# Nanobody design against the pentacotripeptide-repeat region of a PRORP domain-containing protein

Target, the pentacotripeptide-repeat region of a PRORP domain-containing protein from fabids: MVLNSMAEHGISPTMVHYACVVDLLGRTGHLNEGYDIIKNLPCKPSMSILESLLGACSAHGNVELAEKLCGMMIETDPEKAGPYVMLSNIYNASERWIDAGRVRSNLEGRELRKDPGFSALLVD

Starting nanobody, numbered sequentially along the chain: EVQLLESGGGLVQAGDSLRLSCAASGRTFSTGTRGWFRQAPGKEREFVAAINWILGITYYADSVKGRFTISRDNAKNTVYLQMNSLKPEDTAIYYCAARGTGRGISIYDPADYAYWGQGTQVTVSS

Computed backbone of the complex, before any changes:
Amino acid sequence: MVLNSMAEHGISPTMVHYACVVDLLGRTGHLNEGYDIIKNLPCKPSMSILESLLGACSAHGNVELAEKLCGMMIETDPEKAGPYVMLSNIYNASERWIDAGRVRSNLEGRELRKDPGFSALLVD
Amino acid sequence: EVQLLESGGGLVQAGDSLRLSCAASGRTFSTGTRGWFRQAPGKEREFVAAINWILGITYYADSVKGRFTISRDNAKNTVYLQMNSLKPEDTAIYYCAARGTGRGISIYDPADYAYWGQGTQVTVSS
Repeated sequence: MVLNSMAEHGISPTMVHYACVVDLLGRTGHLNEGYDIIKNLPCKPSMSILESLLGACSAHGNVELAEKLCGMMIETDPEKAGPYVMLSNIYNASERWIDAGRVRSNLEGRELRKDPGFSALLVD
Repeated sequence: EVQLLESGGGLVQAGDSLRLSCAASGRTFSTGTRGWFRQAPGKEREFVAAINWILGITYYADSVKGRFTISRDNAKNTVYLQMNSLKPEDTAIYYCAARGTGRGISIYDPADYAYWGQGTQVTVSS
């Protein structure tokens, strides 16, 4: 509703329209259909579209699709913690402890590199 | 600048396996996705598989899922494509590709890959 009216304010209606459709498909459990829309977008998907479907994947326990979305988001901004945290949580919920640990270790290493004292922490 | 060198192609029979390798040299891209594309005669280059370098997350074309496995060796800066249960339809020139720095979300689109190898021929006879 609010998103659908954004075209009247000079915002691209196509991307807003696709975001609304992906969000609806995610909430109703049509996750692969939502991903197909993302794959076939006429321009690169926004982070918000990816985040919306990723949240739906978490809610529905779709680990495979969550992995793909997280990979795309990390390609865009590897320093953003959200995708790593979400993926780790999804792995833990699926009892994939080793995978969850790997993702959390990667995130911890990146956050330590951003800390002014991170060079002392890179020993291991 | 990245240079990509494919190896491992050849002539095999249907049902056989092959392992392709793609070694990267030059400037290192620690976060860039690496992928494999293929081009059969008279067809457009199509996506085969890709791997996210940071977390090892893999992507596959539907036509190869379950038969092909992409993997990486960080120490050798090398990506591999294990191709099992090969079919005559898999006959193509296989290209290794790497995404450049900057934005790029579409894993599947060859236009979003900045660096390409020269290709290696895979021929599968019946």

Every structure and binding outcome described here was computed rather than measured.

## Candidate 1

Variant p.Ile107Pro behaved as an improved binder in the predictions. In CDR3, Ile107 had only grazed the target's Met72, whereas proline packed against it. The ring may have both supplied a nonpolar contact and stiffened the loop. Although binder Ile54 lost its packing on target Arg110, this became the working design.

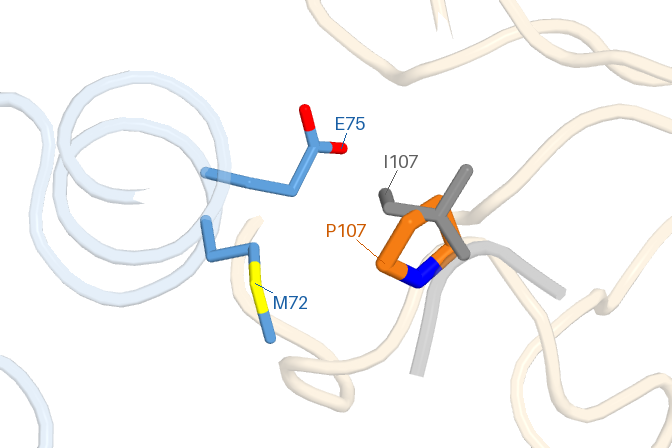
Close-up of p.Ile107Pro with target Met72 and Glu75, showing the old side chain in gray, the new in orange and target residues in blue. In every panel, a dashed line is a polar contact in that particular model; only those that persist from model to model count as bonds in the text.

## Candidate 2

The edits p.Asn52Thr/p.Tyr59Asn likely made the binder far looser than the working design. In CDR2, Asn52 had hydrogen-bonded to target Glu75, while Tyr59 had packed on target Lys68 and Met72 and hydrogen-bonded to their backbone. No reliable pose emerged, so the new contacts were unknown, but asparagine would lack the tyrosine's reach and broad surface.

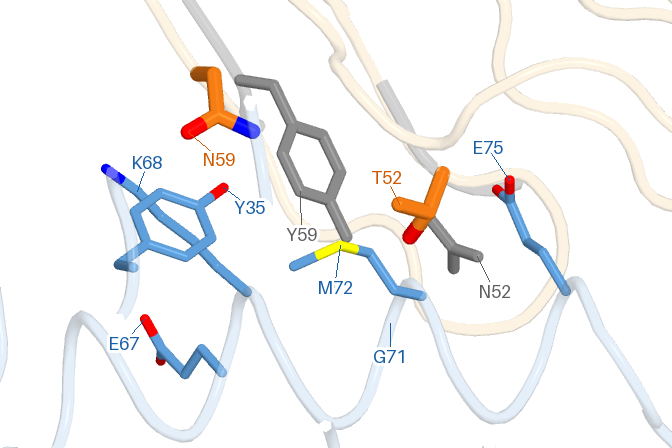
Close-up of p.Asn52Thr/p.Tyr59Asn with target Lys68, Gly71, Met72 and Glu75.

## Candidate 3

The prediction for p.Thr31Pro/p.Arg99Asn/p.Ser106Met was this: it bound about as well as the working design. In CDR3, Asn99 gave up arginine's salt bridge and packing with target Glu75, while Met106 reached target Ile38, Lys39, Pro45 and Met72, a patch serine had scarcely touched. Gain and loss may have cancelled. Position 31 in CDR1 lost only a marginal contact. The edits were not kept.

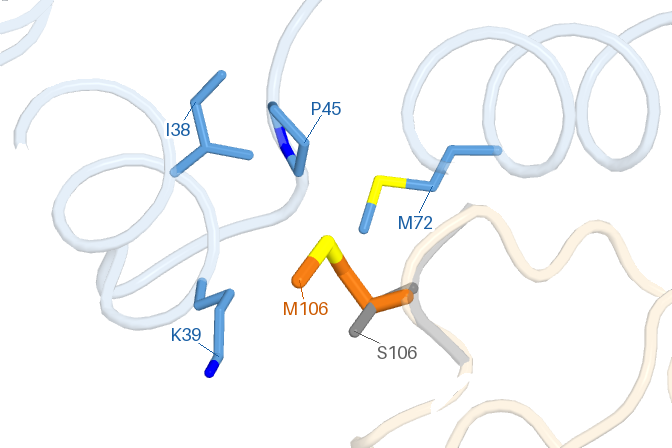
Close-up of p.Ser106Met with target Ile38, Lys39, Pro45 and Met72.

## Candidate 4

Predicted binding with p.Tyr59Phe/p.Tyr108Asn worsened sharply, and the complex could not be modelled with confidence. Phenylalanine lacked the hydroxyl that Tyr59 had offered to the target backbone. In CDR3, asparagine removed a ring that had packed on target Lys39 and a hydroxyl that had bonded to target Tyr35. Either loss could have been responsible.

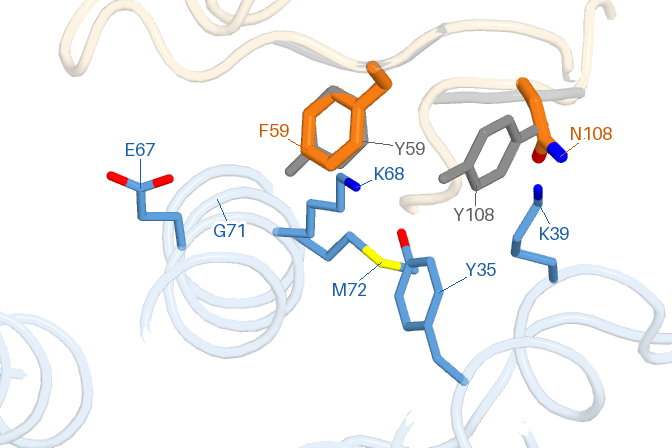
Close-up of p.Tyr59Phe/p.Tyr108Asn laid onto the working design's pose, with target Tyr35, Lys39, Lys68 and Met72.

## Candidate 5

Variant p.Gly32Ala/p.Arg99Gly/p.Gly100Phe was modelled as a severely compromised binder. The backbone of CDR1 Ala32 bonded to target Glu75 and CDR3 Phe100 packed on it, but the Arg99 salt bridge disappeared. CDR2 also lost the hydrogen bonds from Asn52 to Glu75 and from Tyr59 to the target's Met72 backbone. Since candidate 3 had tolerated losing Arg99, this wider disturbance may have mattered more.

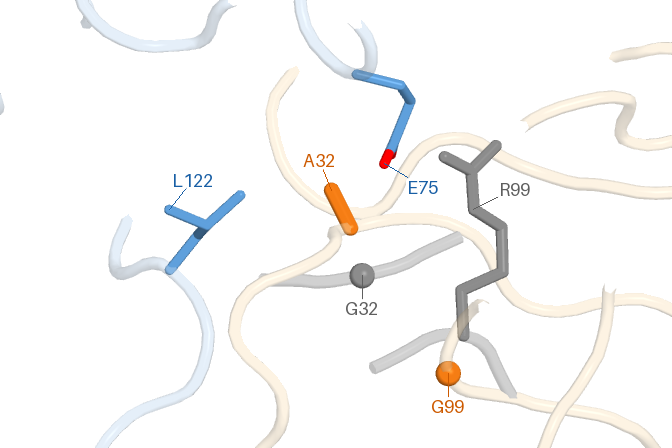
Close-up of p.Gly32Ala/p.Arg99Gly with target Glu75 and Leu122.

## Candidate 6

The edits p.Tyr59Arg/p.Arg99Leu/p.Gly104Ser were predicted to loosen binding greatly, and left the pose uncertain. Arginine replaced the Tyr59 ring with a positive charge beside target Lys68, and Leu99 could not form a salt bridge with target Glu75. CDR3 Gly104 had only brushed target Lys44 and Thr76, though serine may have restricted the loop.

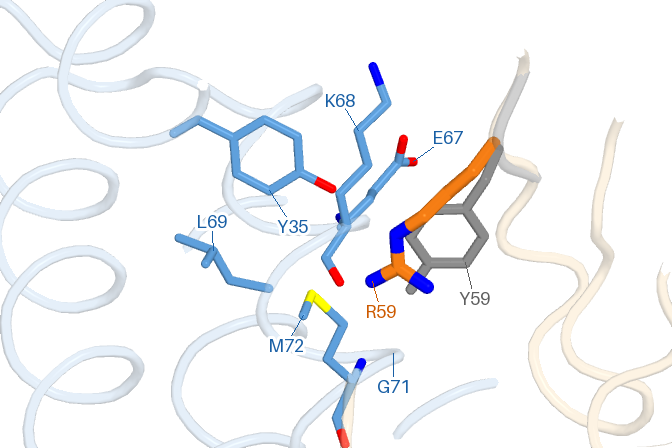
Close-up of p.Tyr59Arg laid onto the working design's pose, with target Glu67, Lys68 and Met72.

## Candidate 7

For p.Thr33Val/p.Leu55Tyr/p.Tyr108Arg, the prediction was this: it bound far worse. With no trustworthy pose, the reasons were tentative. Valine lacked the hydroxyl with which CDR1 Thr33 had bonded to target Glu75. Tyrosine may have crowded the spot where CDR2 Leu55 packed on target Ile74 and Asn106, and Arg108 would have brought like charge toward target Lys39.

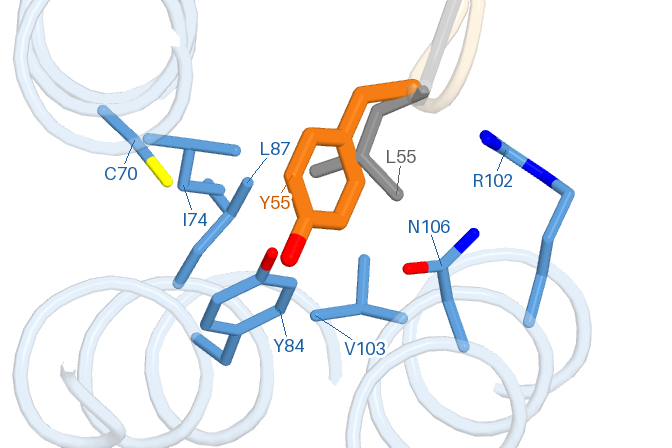
Close-up of p.Leu55Tyr laid onto the working design's pose, with target Ile74, Arg102 and Asn106.

## Candidate 8

Computed binding with p.Ile54Gln/p.Tyr108Trp improved. CDR2 position 54 exchanged packing on target Ile74 for a backbone hydrogen bond to target Asn106. Trp108 gave up tyrosine's hydrogen bond but packed across target Tyr35, Lys39 and Met72, suggesting that this patch valued aromatic surface over a hydroxyl. Neither edit was tested alone, and both entered the working design.

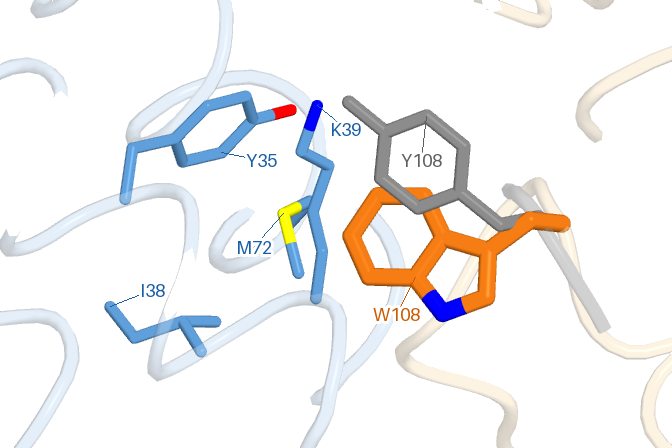
Close-up of p.Tyr108Trp with target Tyr35, Ile38, Lys39 and Met72.

## Candidate 9

Variant p.Thr31Ser/p.Ser106Tyr/p.Pro107Leu behaved as a badly compromised binder in the predictions. Ser31 made no lasting contact. Tyr106 packed along target Cys43, Lys44 and Pro45 and bonded to that stretch's backbone, while position 107 moved from target Met72 to Glu75. Binder Ile105 and Trp108 lost packing on target Lys44 and Tyr35, respectively. Added bulk and the loss of proline may have reshaped CDR3 unfavorably.

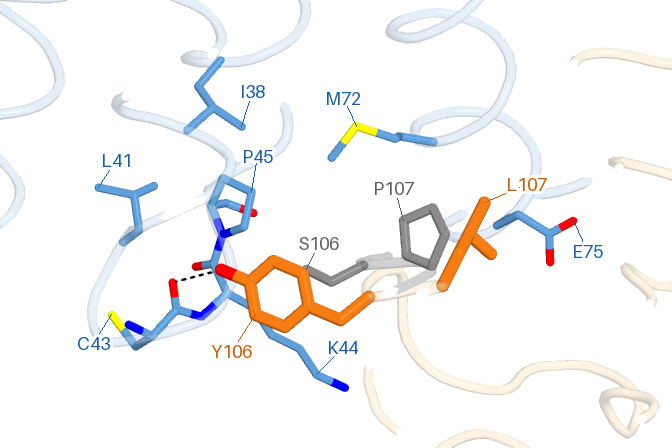
Close-up of p.Ser106Tyr/p.Pro107Leu with target Cys43, Lys44, Pro45, Met72 and Glu75.

## Candidate 10

The edits p.Thr31Arg/p.Asn52Leu/p.Ile105Gly likely made the binder tighter than the working design. Asn52 had by now only grazed target Gly71 and Glu75, and leucine packed on both. Arg31 had no stable contact. Gly105 surrendered isoleucine's packing on target Lys44, Pro45, Leu50 and Thr76, but its neighbors gained backbone hydrogen bonds, Arg103 to Lys44 and Gly104 to the Glu75 backbone.

Glycine may have let CDR3 settle differently, although no edit was isolated. Binder Thr33, Pro107 and Trp108 each lost some contact, yet all three edits were carried forward.

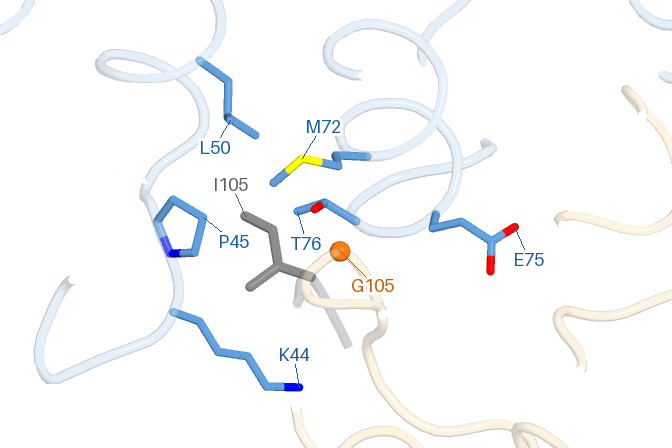
Close-up of p.Ile105Gly with target Lys44, Pro45, Leu50, Glu75 and Thr76.

## Candidate 11

The prediction for p.Thr33Gly/p.Thr58Val/p.Tyr59Leu was this: it bound much worse. Gly33 reached target Glu75 through its backbone instead of a hydroxyl. In CDR2, Val58 lost threonine's backbone hydrogen bond to target Lys68, and Leu59 kept only the packing on Lys68. The salt bridge from framework Asp62 to target Lys39 also broke. New contacts from binder residues 52 to 54 apparently did not compensate.

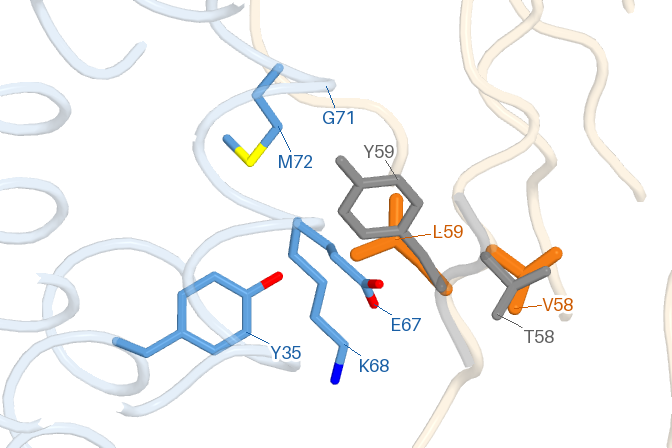
Close-up of p.Thr58Val/p.Tyr59Leu with target Glu67, Lys68 and Met72.

## Candidate 12

Predicted binding with p.Ile57Phe/p.Ser106Tyr/p.Asp109Glu worsened greatly. CDR2 Phe57 kept isoleucine's packing on target Glu67 and added target Leu87, and Tyr106 packed on target Lys44, Pro45 and Met72. CDR3 position 109 stayed out of steady contact. However, the backbone hydrogen bonds of binder Arg103 and Gly104 vanished, and binder Arg31 approached the like-charged target Arg113. The extra packing seemingly came at the expense of loop fit.

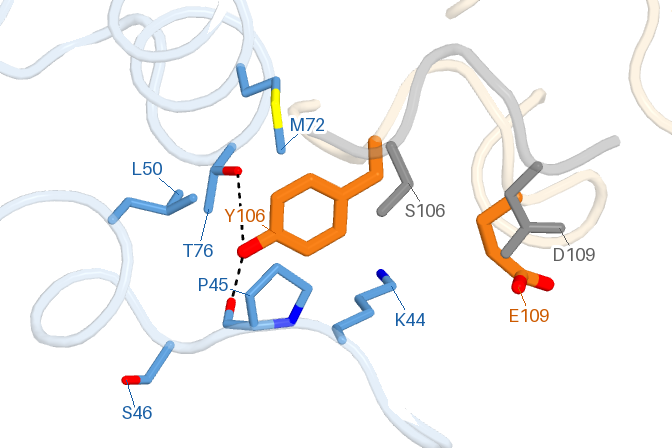
Close-up of p.Ser106Tyr/p.Asp109Glu with target Lys44, Pro45 and Met72.

## Candidate 13

Variant p.Leu52His/p.Thr58Ala/p.Ser106Tyr was modelled as a heavily compromised binder. His52 kept leucine's packing on target Glu75 but not Gly71, and Ala58 lost the backbone bond to target Lys68. Tyr106 packed as in candidate 12, and again binder Arg103 lost its bond to target Lys44 while Arg31 neared target Arg113. The repetition cast suspicion on tyrosine at 106, though it never appeared alone.

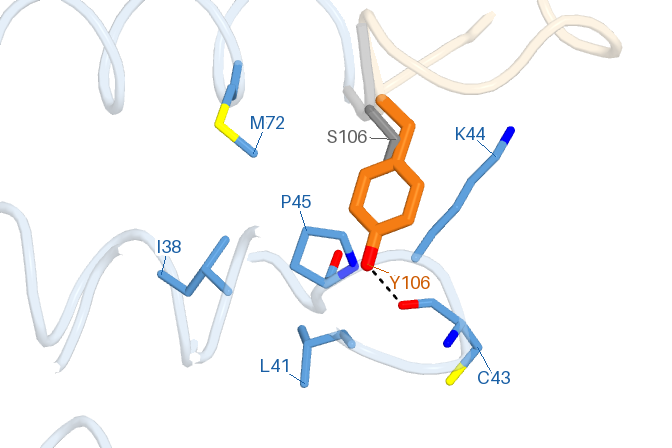
Close-up of p.Ser106Tyr with target Lys44, Pro45 and Met72.

## Candidate 14

The edits p.Thr33Ser/p.Ile57Lys likely made the binder far looser, and no dependable pose was found. Serine retained a hydroxyl that might have bonded to target Glu75 as Thr33 had. Lysine might have paired with target Glu67, where Ile57 had packed, but target Lys68 and Arg102 also lay nearby. The earlier contacts did not clearly explain so large a drop.

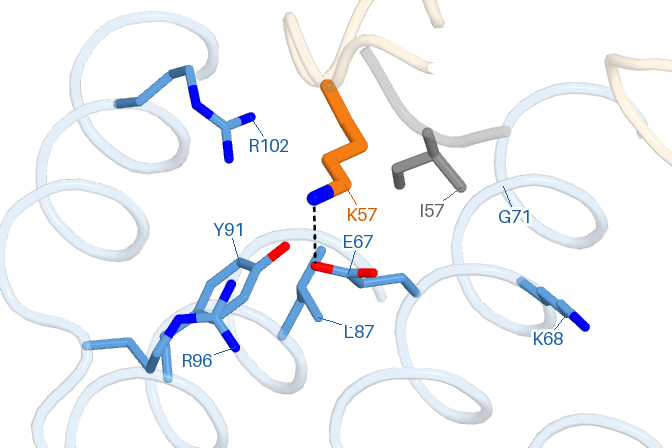
Close-up of p.Ile57Lys with target Glu67, Lys68 and Arg102.

## Candidate 15

For p.Leu55Ile/p.Gly105Arg, the prediction was this: it bound far worse, and the pose shifted. Ile55 retained leucine's contacts with target Arg102 and Asn106 but lost its packing on target Ile74 and Val103, perhaps because it branches closer to the backbone. Where glycine had touched only lightly, Arg105 packed on target Lys44, and binder Arg103 lost its backbone bond to that lysine.

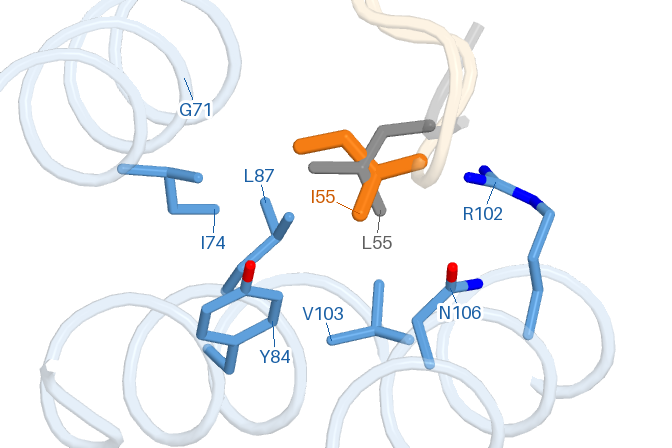
Close-up of p.Leu55Ile with target Ile74, Arg102, Val103 and Asn106.

## Final design

Candidate 10 was the best overall, with a confidently modelled interface and far better predicted binding than the start. It carried p.Thr31Arg/p.Asn52Leu/p.Ile54Gln/p.Ile105Gly/p.Ile107Pro/p.Tyr108Trp.

Final sequence: EVQLLESGGGLVQAGDSLRLSCAASGRTFSRGTRGWFRQAPGKEREFVAAILWQLGITYYADSVKGRFTISRDNAKNTVYLQMNSLKPEDTAIYYCAARGTGRGGSPWDPADYAYWGQGTQVTVSS

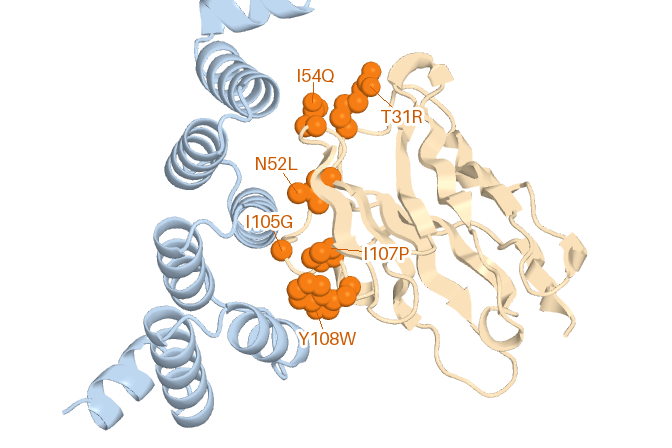
The whole final complex, with the target in pale blue, the binder in pale orange and side chains that differ from the start as orange spheres.

## What the predictions favored

The predictions favored a binder gathered around the target's Lys68 to Glu75 stretch. Glu75 took a hydroxyl from binder Thr33, a positive charge from Arg99 and a backbone bond from Gly104, although Arg99 was replaceable in one combination. Binder Tyr59 supplied both a ring and a hydroxyl at target Lys68 and Met72. Every candidate that changed Thr33, Thr58 or Tyr59 fared far worse, always with other edits present.

Around this center, the favored side chains were leucine at binder positions 52 and 55, isoleucine at 57 and a large aromatic at 108, against target Lys39 and Met72. Binder Asp62, Lys65 and Asp112 supplied opposite charges to target Lys39, Glu64 and Lys44, respectively. CDR3 did best with glycine at 105 and proline at 107.

The combinations to avoid included those with tyrosine at binder position 106, where methionine had been tolerated, or with new positive charges at 57, 59, 105 or 108. Extra packing generally did not improve predicted binding when existing hydrogen bonds were lost with nothing to replace them.